Scientist: The target is an MPN domain-containing protein from Sphingomonadales: MQVMLSSALHAQMLALAEVAHPHECCGLLFGDDGAIRRMQPVANVSDTPDRAFEIDPAALIAAERAMRQGGERLIGHYHSHPNGRAEPSPCDAASAAADGRLWLVIAGRAITGWRAQSAGALLGRFDPVDLVLAD

The starting binder is: RLPDVDPSRFSDPRELAEELYRVGRDFLSPPSRARAIDLIERGREDPDALMAALYYLLRKVAGMDEAEAYDIAAQFMN

Here is the predicted structure of the unmutated complex.
């Protein structure tokens, strides 16, 4: 399954992760089933931001409300791994619902994409997504 | 693993948020407890803060996904 991501958004995600290092950065993704069209950086409100992320609940509520009122579709989120692991962690898998939303993981200069599924290939939760740079 | 909290047994969103906090507080870190308390207290005057408190606790304590937590929190907020 392919999901398109512009070169500009890809570069912006890498830059945000670098600036946040050694903390995890995170944010929301908007678009449709085949394309990420906009990102929204949000505060990482985790107790342990060097090894975990938590998206500000106010930002999630605002995005869900806006989507239900006809706005942009919230399709997932991204976060970075300062430790360099370019895959969702066991903790990510434990936190993820099988809701089909995108999880982008930024590690070093890599960005990998995943969908949260029931019985996914990775950790029983995540199926890999082919991120395609497209302008 | 937390004791079951059944949102359908509540009509008052503040009572649900407070019960979720009471049941789940020992599983929350001190900063997460402080965040939940801040949202509950601000929710006395601010419906958006009360909704955020419900959403946060449904996610963290009841283990609900984003859409489910939003749906339940929205049912209590007009």
């Amino acid at each position: 399954m392919q999901v398109m991501l512009s070169s500009a958004l890809h570069a912006q995600m890498l830059a945000l992760a670098e600036v946040a290092h050694p903390h995890e950065c995170c944010g929301l993704l908007f678009g449709d089933d085949g394309a990420i069209r906009r990102m929204q950086p949000v505060a990482n409100v985790s107790d342990t931001p060097d090894r975990a992320f938590e998206i500000d609940p106010a930002a999630l509520i605002a995005a869900e409300r806006a989507m239900r009122q006809g706005g942009e579709r919230l399709i997932g989120h991204y976060h970075s791994h300062p430790n360099g692991r370019a895959e969702p962690s066991p903790c990510d898998a434990a936190s993820a619902a099988a809701d089909g939303r995108l999880w982008l993981v930024i590690a070093g200069r890599a960005i990998t994409g995943w969908r949260a599924q029931s019985a996914g290939a990775l950790l029983g939760r995540f199926d890999p997504v082919d991120l395609v740079l497209a302008d | 693993r937390l004791p079951d909290v059944d949102p359908s047994r509540f009509s008052d969103p503040r009572e649900l948020a407070e019960e979720l906090y009471r049941v789940g507080r020992d599983f929350l870190s001190p900063p997460s407890r402080a965040r939940a308390i801040d949202l509950i207290e601000r929710g006395r005057e601010d419906p958006d803060a009360l909704m955020a408190a419900l959403y946060y606790l449904l996610r963290k304590v009841a283990g609900m996904d984003e859409a489910e937590a939003y749906d339940i929190a929205a049912q209590f907020m007009n």

Colleague: All structures and binding outcomes here are computational estimates, and none has been measured.

Scientist: The first candidate is R59Q, in binder helix 3, where the arginine has no consistent contact with the target. What happens?

Colleague: It is a poorer predicted binder, so the starting design remains the current lead. The variant cannot be placed reliably on the target, and the contacts don't explain why.

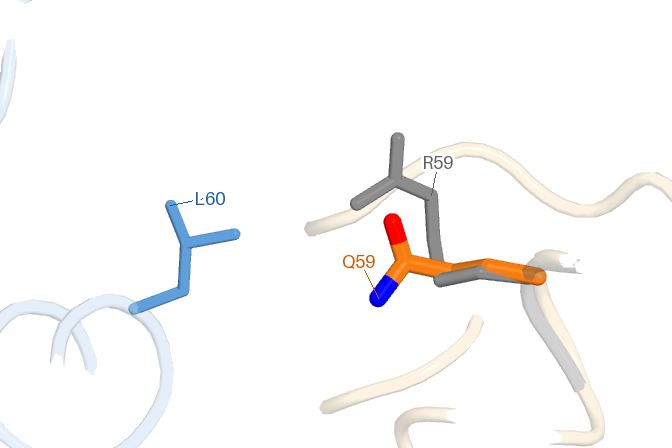
Binder R59Q, overlaid on the earlier pose near target L60, with the old side chain gray, the new one orange and target residues blue. Only one of the repeated predictions is pictured each time, with dashes for its possible hydrogen bonds; only those that persist from model to model count as bonds in the text.

Scientist: What about D48S, also in helix 3? The aspartate forms a salt bridge with target R65.

Colleague: The calculation favors it, and it becomes the current lead. Serine hydrogen-bonds to target R65 and rests against it. Binder M51 also gains contact with that arginine, binder A52 meets target I61, and binder Y70 hydrogen-bonds to target R68, though binder Y56 leaves target E54. A smaller side chain may let the helices settle closer.

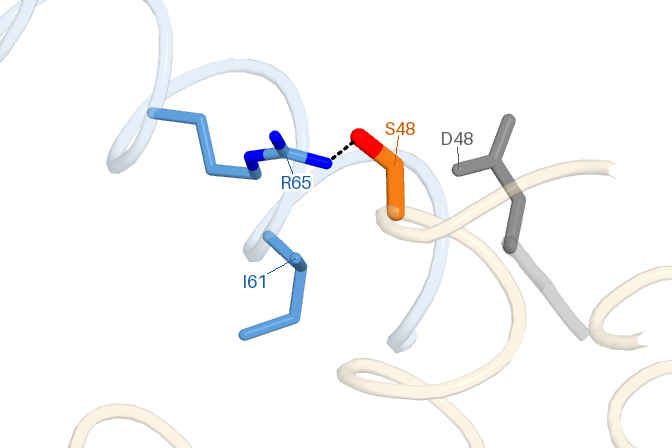
Binder D48S with target I61 and R65.

Scientist: Next is L39R+A52I+K60R+Y70E. In the binder, L39 grazes target P57 and A58, A52 sits against target P57 and I61, and K60 pairs with target E54. Y70, in helix 4, lies across target I61, E64 and R68.

Colleague: This is predicted to impair binding severely and is dropped. No dependable pose emerges. Replacing an aromatic ring with a negative charge beside target E64 could be costly, but the mutations' effects can't be separated.

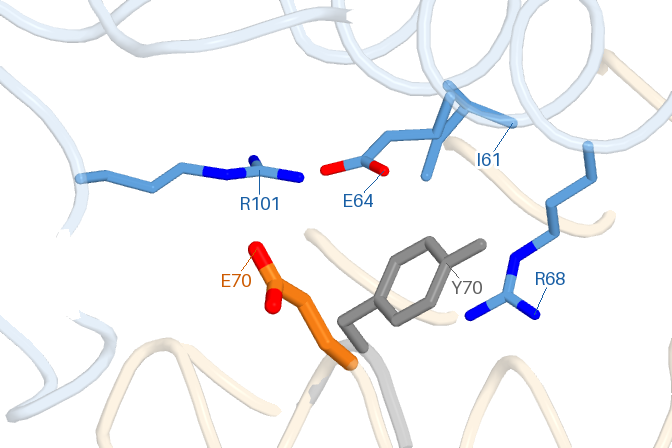
Binder Y70E, overlaid on the earlier pose, with target I61, E64, R68 and R101.

Scientist: And S32N+P47S+A52E+E66R? Binder S32 hydrogen-bonds to target D47, P47 brushes target R65, A52 contacts target P57 and I61, and E66 lies near the like-charged target D99.

Colleague: It is strongly disfavored, so the current lead stands. Its placement is uncertain. Glutamate at binder position 52 might push a charge into a nonpolar patch, although any of the others could contribute.

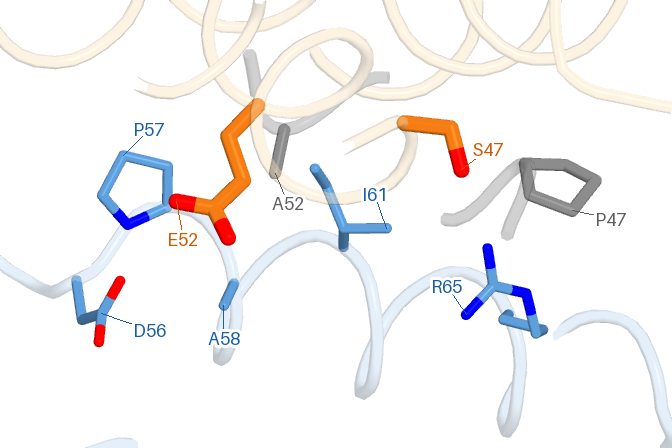
Binder A52E and P47S with target D56, P57, A58, I61 and R65.

Scientist: I37R changes a helix 2 residue with no lasting target contact. How does it fare?

Colleague: It is a better predicted binder and is carried forward. The arginine makes no regular contact either, and binder S48 loses its packing against target R65, so the interface doesn't account for the gain.

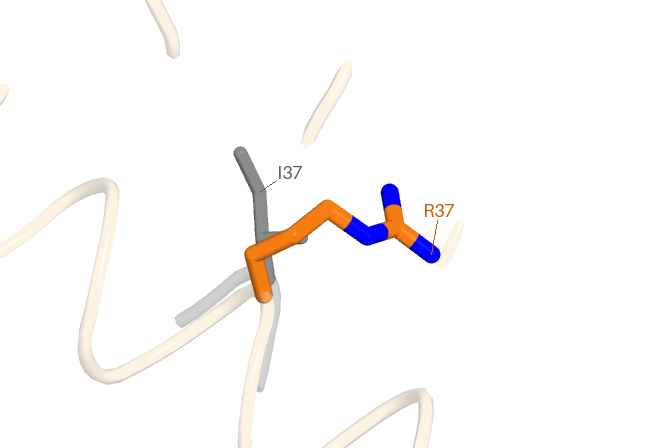
Binder I37R, with no target residue near enough to show.

Scientist: Binder Y55, in helix 3, rests against target L60 and I61. What does Y55W do?

Colleague: It is predicted to destabilize the complex, so tyrosine stays. Tryptophan touches the same residues, but contacts shift elsewhere. Binder R35 gains a hydrogen bond to the target's V45 backbone and a salt bridge to its E54, and binder L39 meets target P57. Meanwhile binder S29, Y56 and K60 lose their links to target D47, P57 and E54, respectively. The larger ring may nudge the binder into a less suitable position.

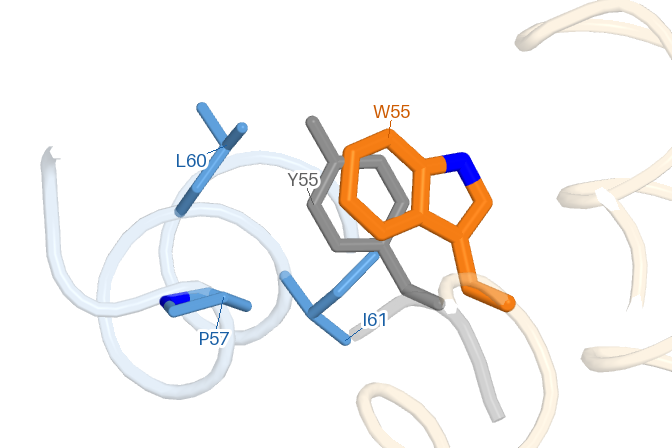
Binder Y55W with target P57, L60 and I61.

Scientist: Consider R35V+L39I+R42E+Y70R. In helix 2, R35 lies against target V45 and P57, L39 skims target P57 and A58, and R42 just reaches A58. Binder Y70 contacts target I61 and E64 and hydrogen-bonds to R68.

Colleague: That is a far poorer predicted binder and isn't kept. It has no trustworthy pose. Valine may be too short to replace binder R35, and arginine at position 70 may repel target R68, but neither idea is tested alone.

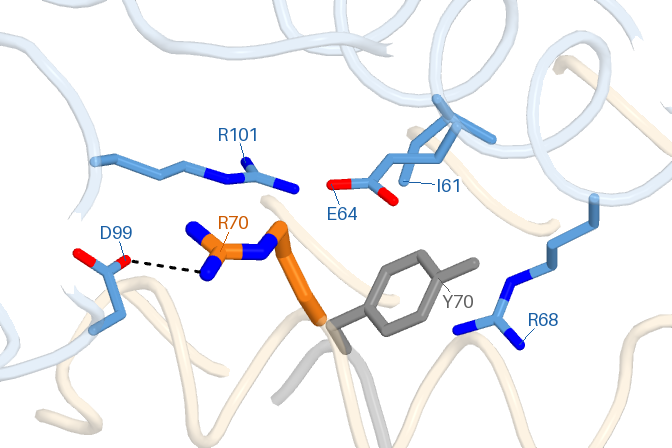
Binder Y70R with target I61, E64, R68, D99 and R101.

Scientist: What about M51E, in helix 3? The methionine nestles against target I61 and R65.

Colleague: It is predicted to improve binding greatly and joins the current lead. Glutamate keeps both contacts and adds salt bridges to target R65 and R68, while binder S48 loses its hydrogen bond to R65. Its methylene groups probably preserve the packing while its carboxylate reaches the positive charges.

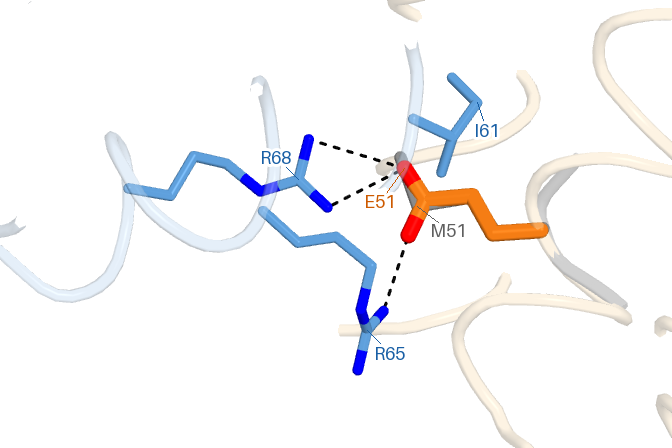
Binder M51E with target I61, R65 and R68.

Scientist: Now take S29L+P31V+S48L+E51D. Binder S29, in a loop, hydrogen-bonds to target D47, which binder P31 grazes. S48 lightly touches target I61, A62 and R65, and binder E51 makes those salt bridges.

Colleague: The calculation strongly disfavors it, and the current lead is unchanged. No clear binding mode appears. Aspartate keeps the charge but may lack the reach, and leucine cannot replace serine's side-chain hydrogen bond. Which matters more is unresolved.

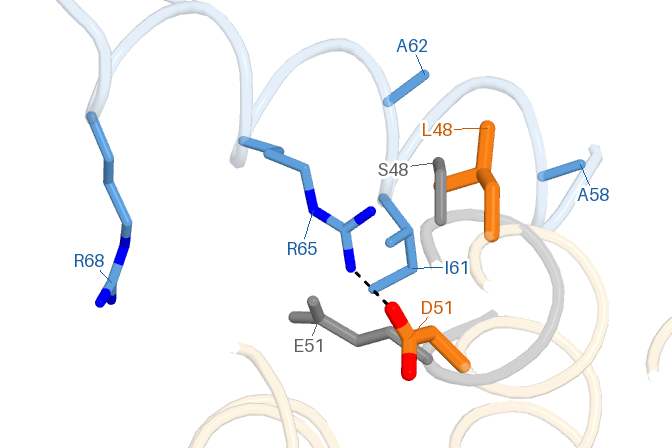
Binder E51D and S48L with target A58, I61, A62, R65 and R68.

Scientist: S11T alters a binder loop residue that has no regular partner on the target. What is the result?

Colleague: It is predicted to destabilize the complex severely, so serine is retained. The variant has no reliable placement, and the contacts offer no explanation for so large an effect.

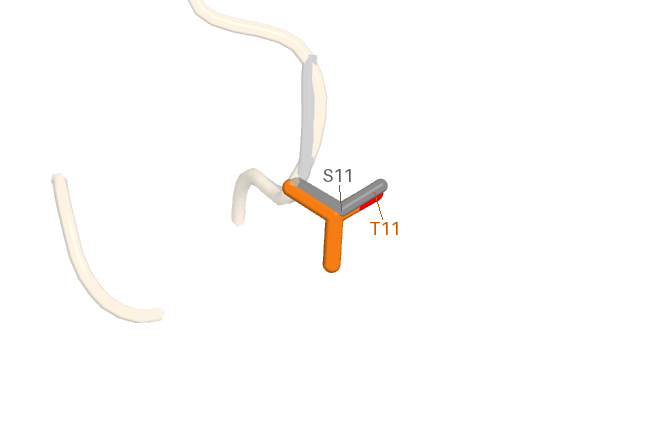
Binder S11T, overlaid on the earlier pose, with no target residue close enough to draw.

Scientist: How about D26E+F27R+D65T+F76Q? The first two are in binder helix 1, D65 is in a loop and F76 is in helix 4. None consistently touches the target.

Colleague: This candidate is predicted to stabilize the complex and becomes the current lead. The new residues also lack steady contacts, but binder Y55 now meets target P57, and binder R59 forms a salt bridge with target E54. The benefit seems indirect and can't be assigned to one mutation.

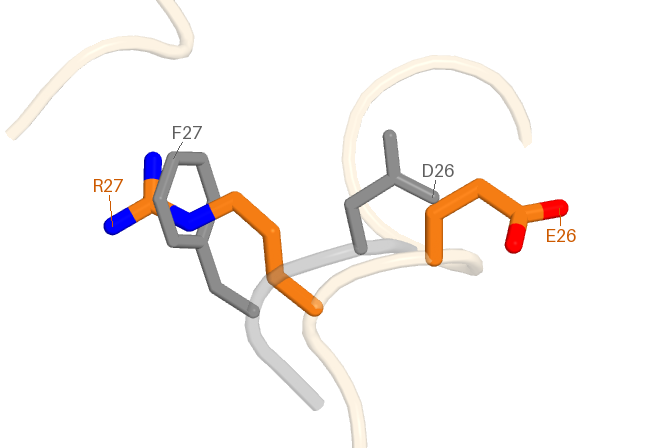
Binder D26E and F27R, with no target residue within drawing range.

Scientist: And P47A? That proline in binder helix 3 only brushes target R65.

Colleague: Predicted binding is about the same, and the mutation isn't adopted. Alanine makes the same glancing contact, suggesting that the proline ring contributes little.

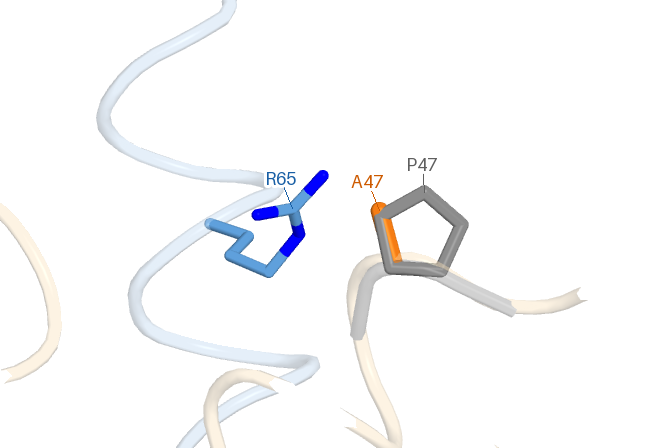
Binder P47A with target R65.

Scientist: What does Y55M do, with the tyrosine now covering target P57, L60 and I61?

Colleague: It is predicted to impair binding and is set aside. Methionine keeps target P57 and I61 but loses L60, while binder A52 gains contact with P57. Together with Y55W, this suggests that tyrosine's size and shape suit the patch better than either a flexible chain or a bulkier ring.

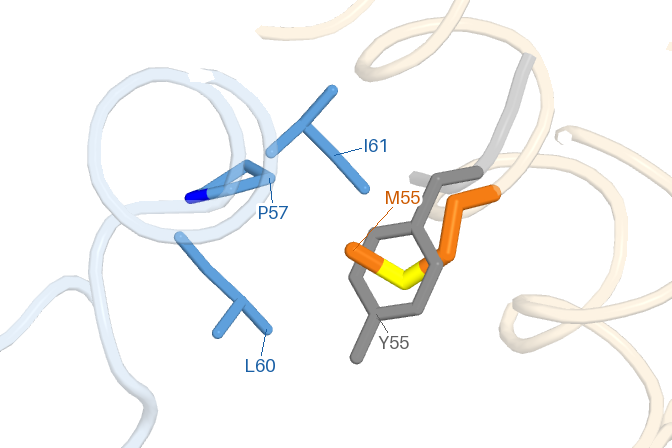
Binder Y55M with target P57, L60 and I61.

Scientist: Next comes E18R+R59L+K60G+A74R. Binder E18, in helix 1, has no steady contact, R59 and K60 both pair with target E54, and A74, in helix 4, just reaches target R68.

Colleague: It is a much poorer predicted binder and is discarded. Its pose is unresolved. Removing both positive partners of target E54 is a plausible cause, though glycine could also weaken helix 3 and binder R74 could repel target R68.

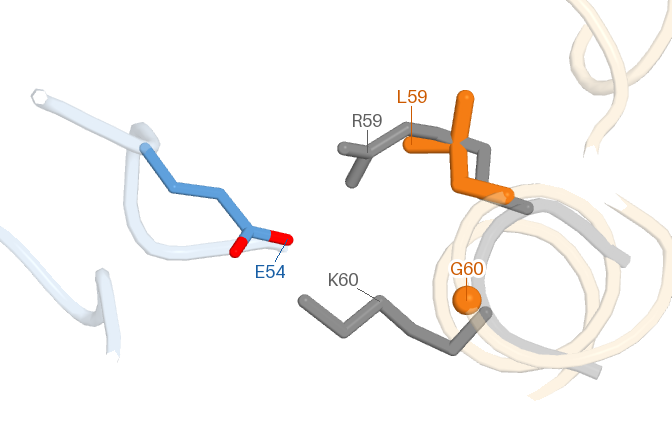
Binder R59L and K60G, overlaid on the earlier pose, with target E54.

Scientist: Binder S32, in helix 2, now only skims target D47. What happens with S32A?

Colleague: The calculation is essentially indifferent, so the current lead stays. Alanine gives up that faint contact, which implies that the hydroxyl adds little here.

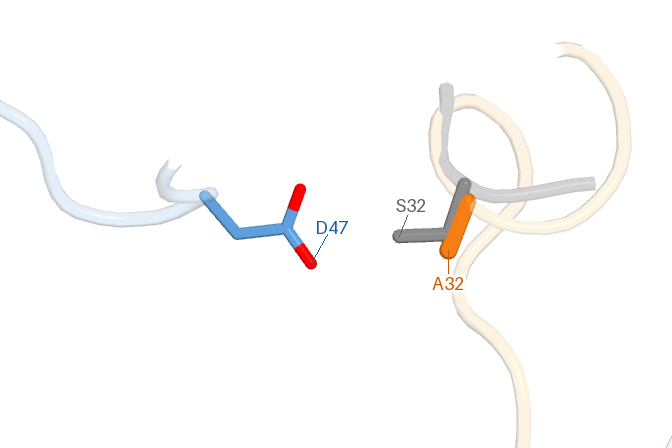
Binder S32A with target D47.

Scientist: And P31K+S48Y+Y56N+Y70W? Binder P31 grazes target D47, and S48 grazes target I61, A62 and R65. Binder Y56 rests on target P57, while Y70 spans target I61, E64 and R68, hydrogen-bonding to the last.

Colleague: It is heavily disfavored and not carried forward. No convincing pose is found. Larger rings at binder positions 48 and 70 may crowd the target helix, and asparagine may cover target P57 poorly, but no single cause is isolated.

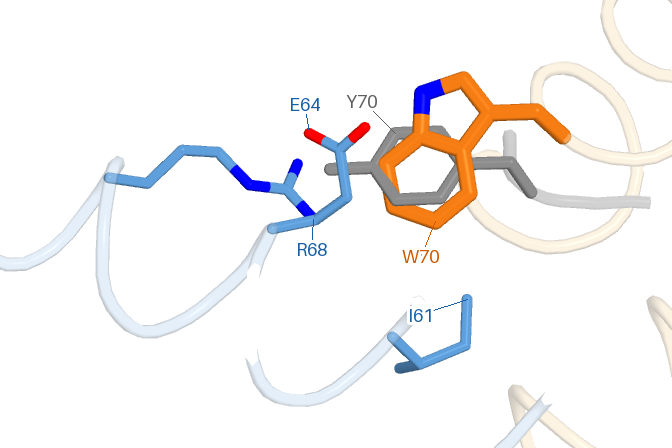
Binder Y70W with target I61, E64 and R68.

Scientist: Which design comes out best overall?

Colleague: The one carrying D26E+F27R+I37R+D48S+M51E+D65T+F76Q, a far better predicted binder than the start, with a confidently modelled interface: RLPDVDPSRFSDPRELAEELYRVGRERLSPPSRARARDLIERGREDPSALEAALYYLLRKVAGMTEAEAYDIAAQQMN

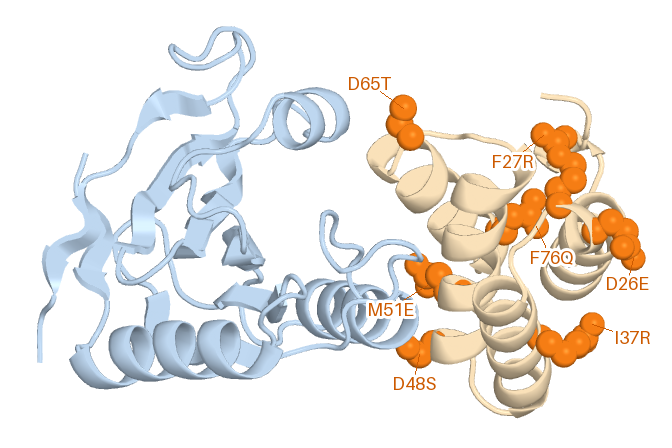
The final complex, with the target pale blue, the binder pale orange and side chains that differ from the start as orange spheres.

Scientist: So what does this target want from a binder?

Colleague: The predictions favor covering the target's nonpolar P57, L60 and I61 while matching the charges around them. Binder helix 3 does most of this, with small A52 and aromatic Y55 and Y56 on the patch. Binder E51 pairs with target R65 and R68, and binder R59 and K60 pair with target E54. Serine is preferred to aspartate at position 48. Beyond that helix, binder Y70 supplies packing and a hydrogen bond to target R68, binder R35 lies against target V45 and P57, and binder S29 hydrogen-bonds to target D47.

They disfavor Y55W, Y55M, R59Q and S11T individually. Shortening binder E51, enlarging A52 or replacing Y70 also looks risky, though that evidence comes only from combined mutations. Binder positions 32 and 47 tolerate alanine, but residues without target contacts can shift predicted binding in either direction, so they shouldn't be assumed neutral.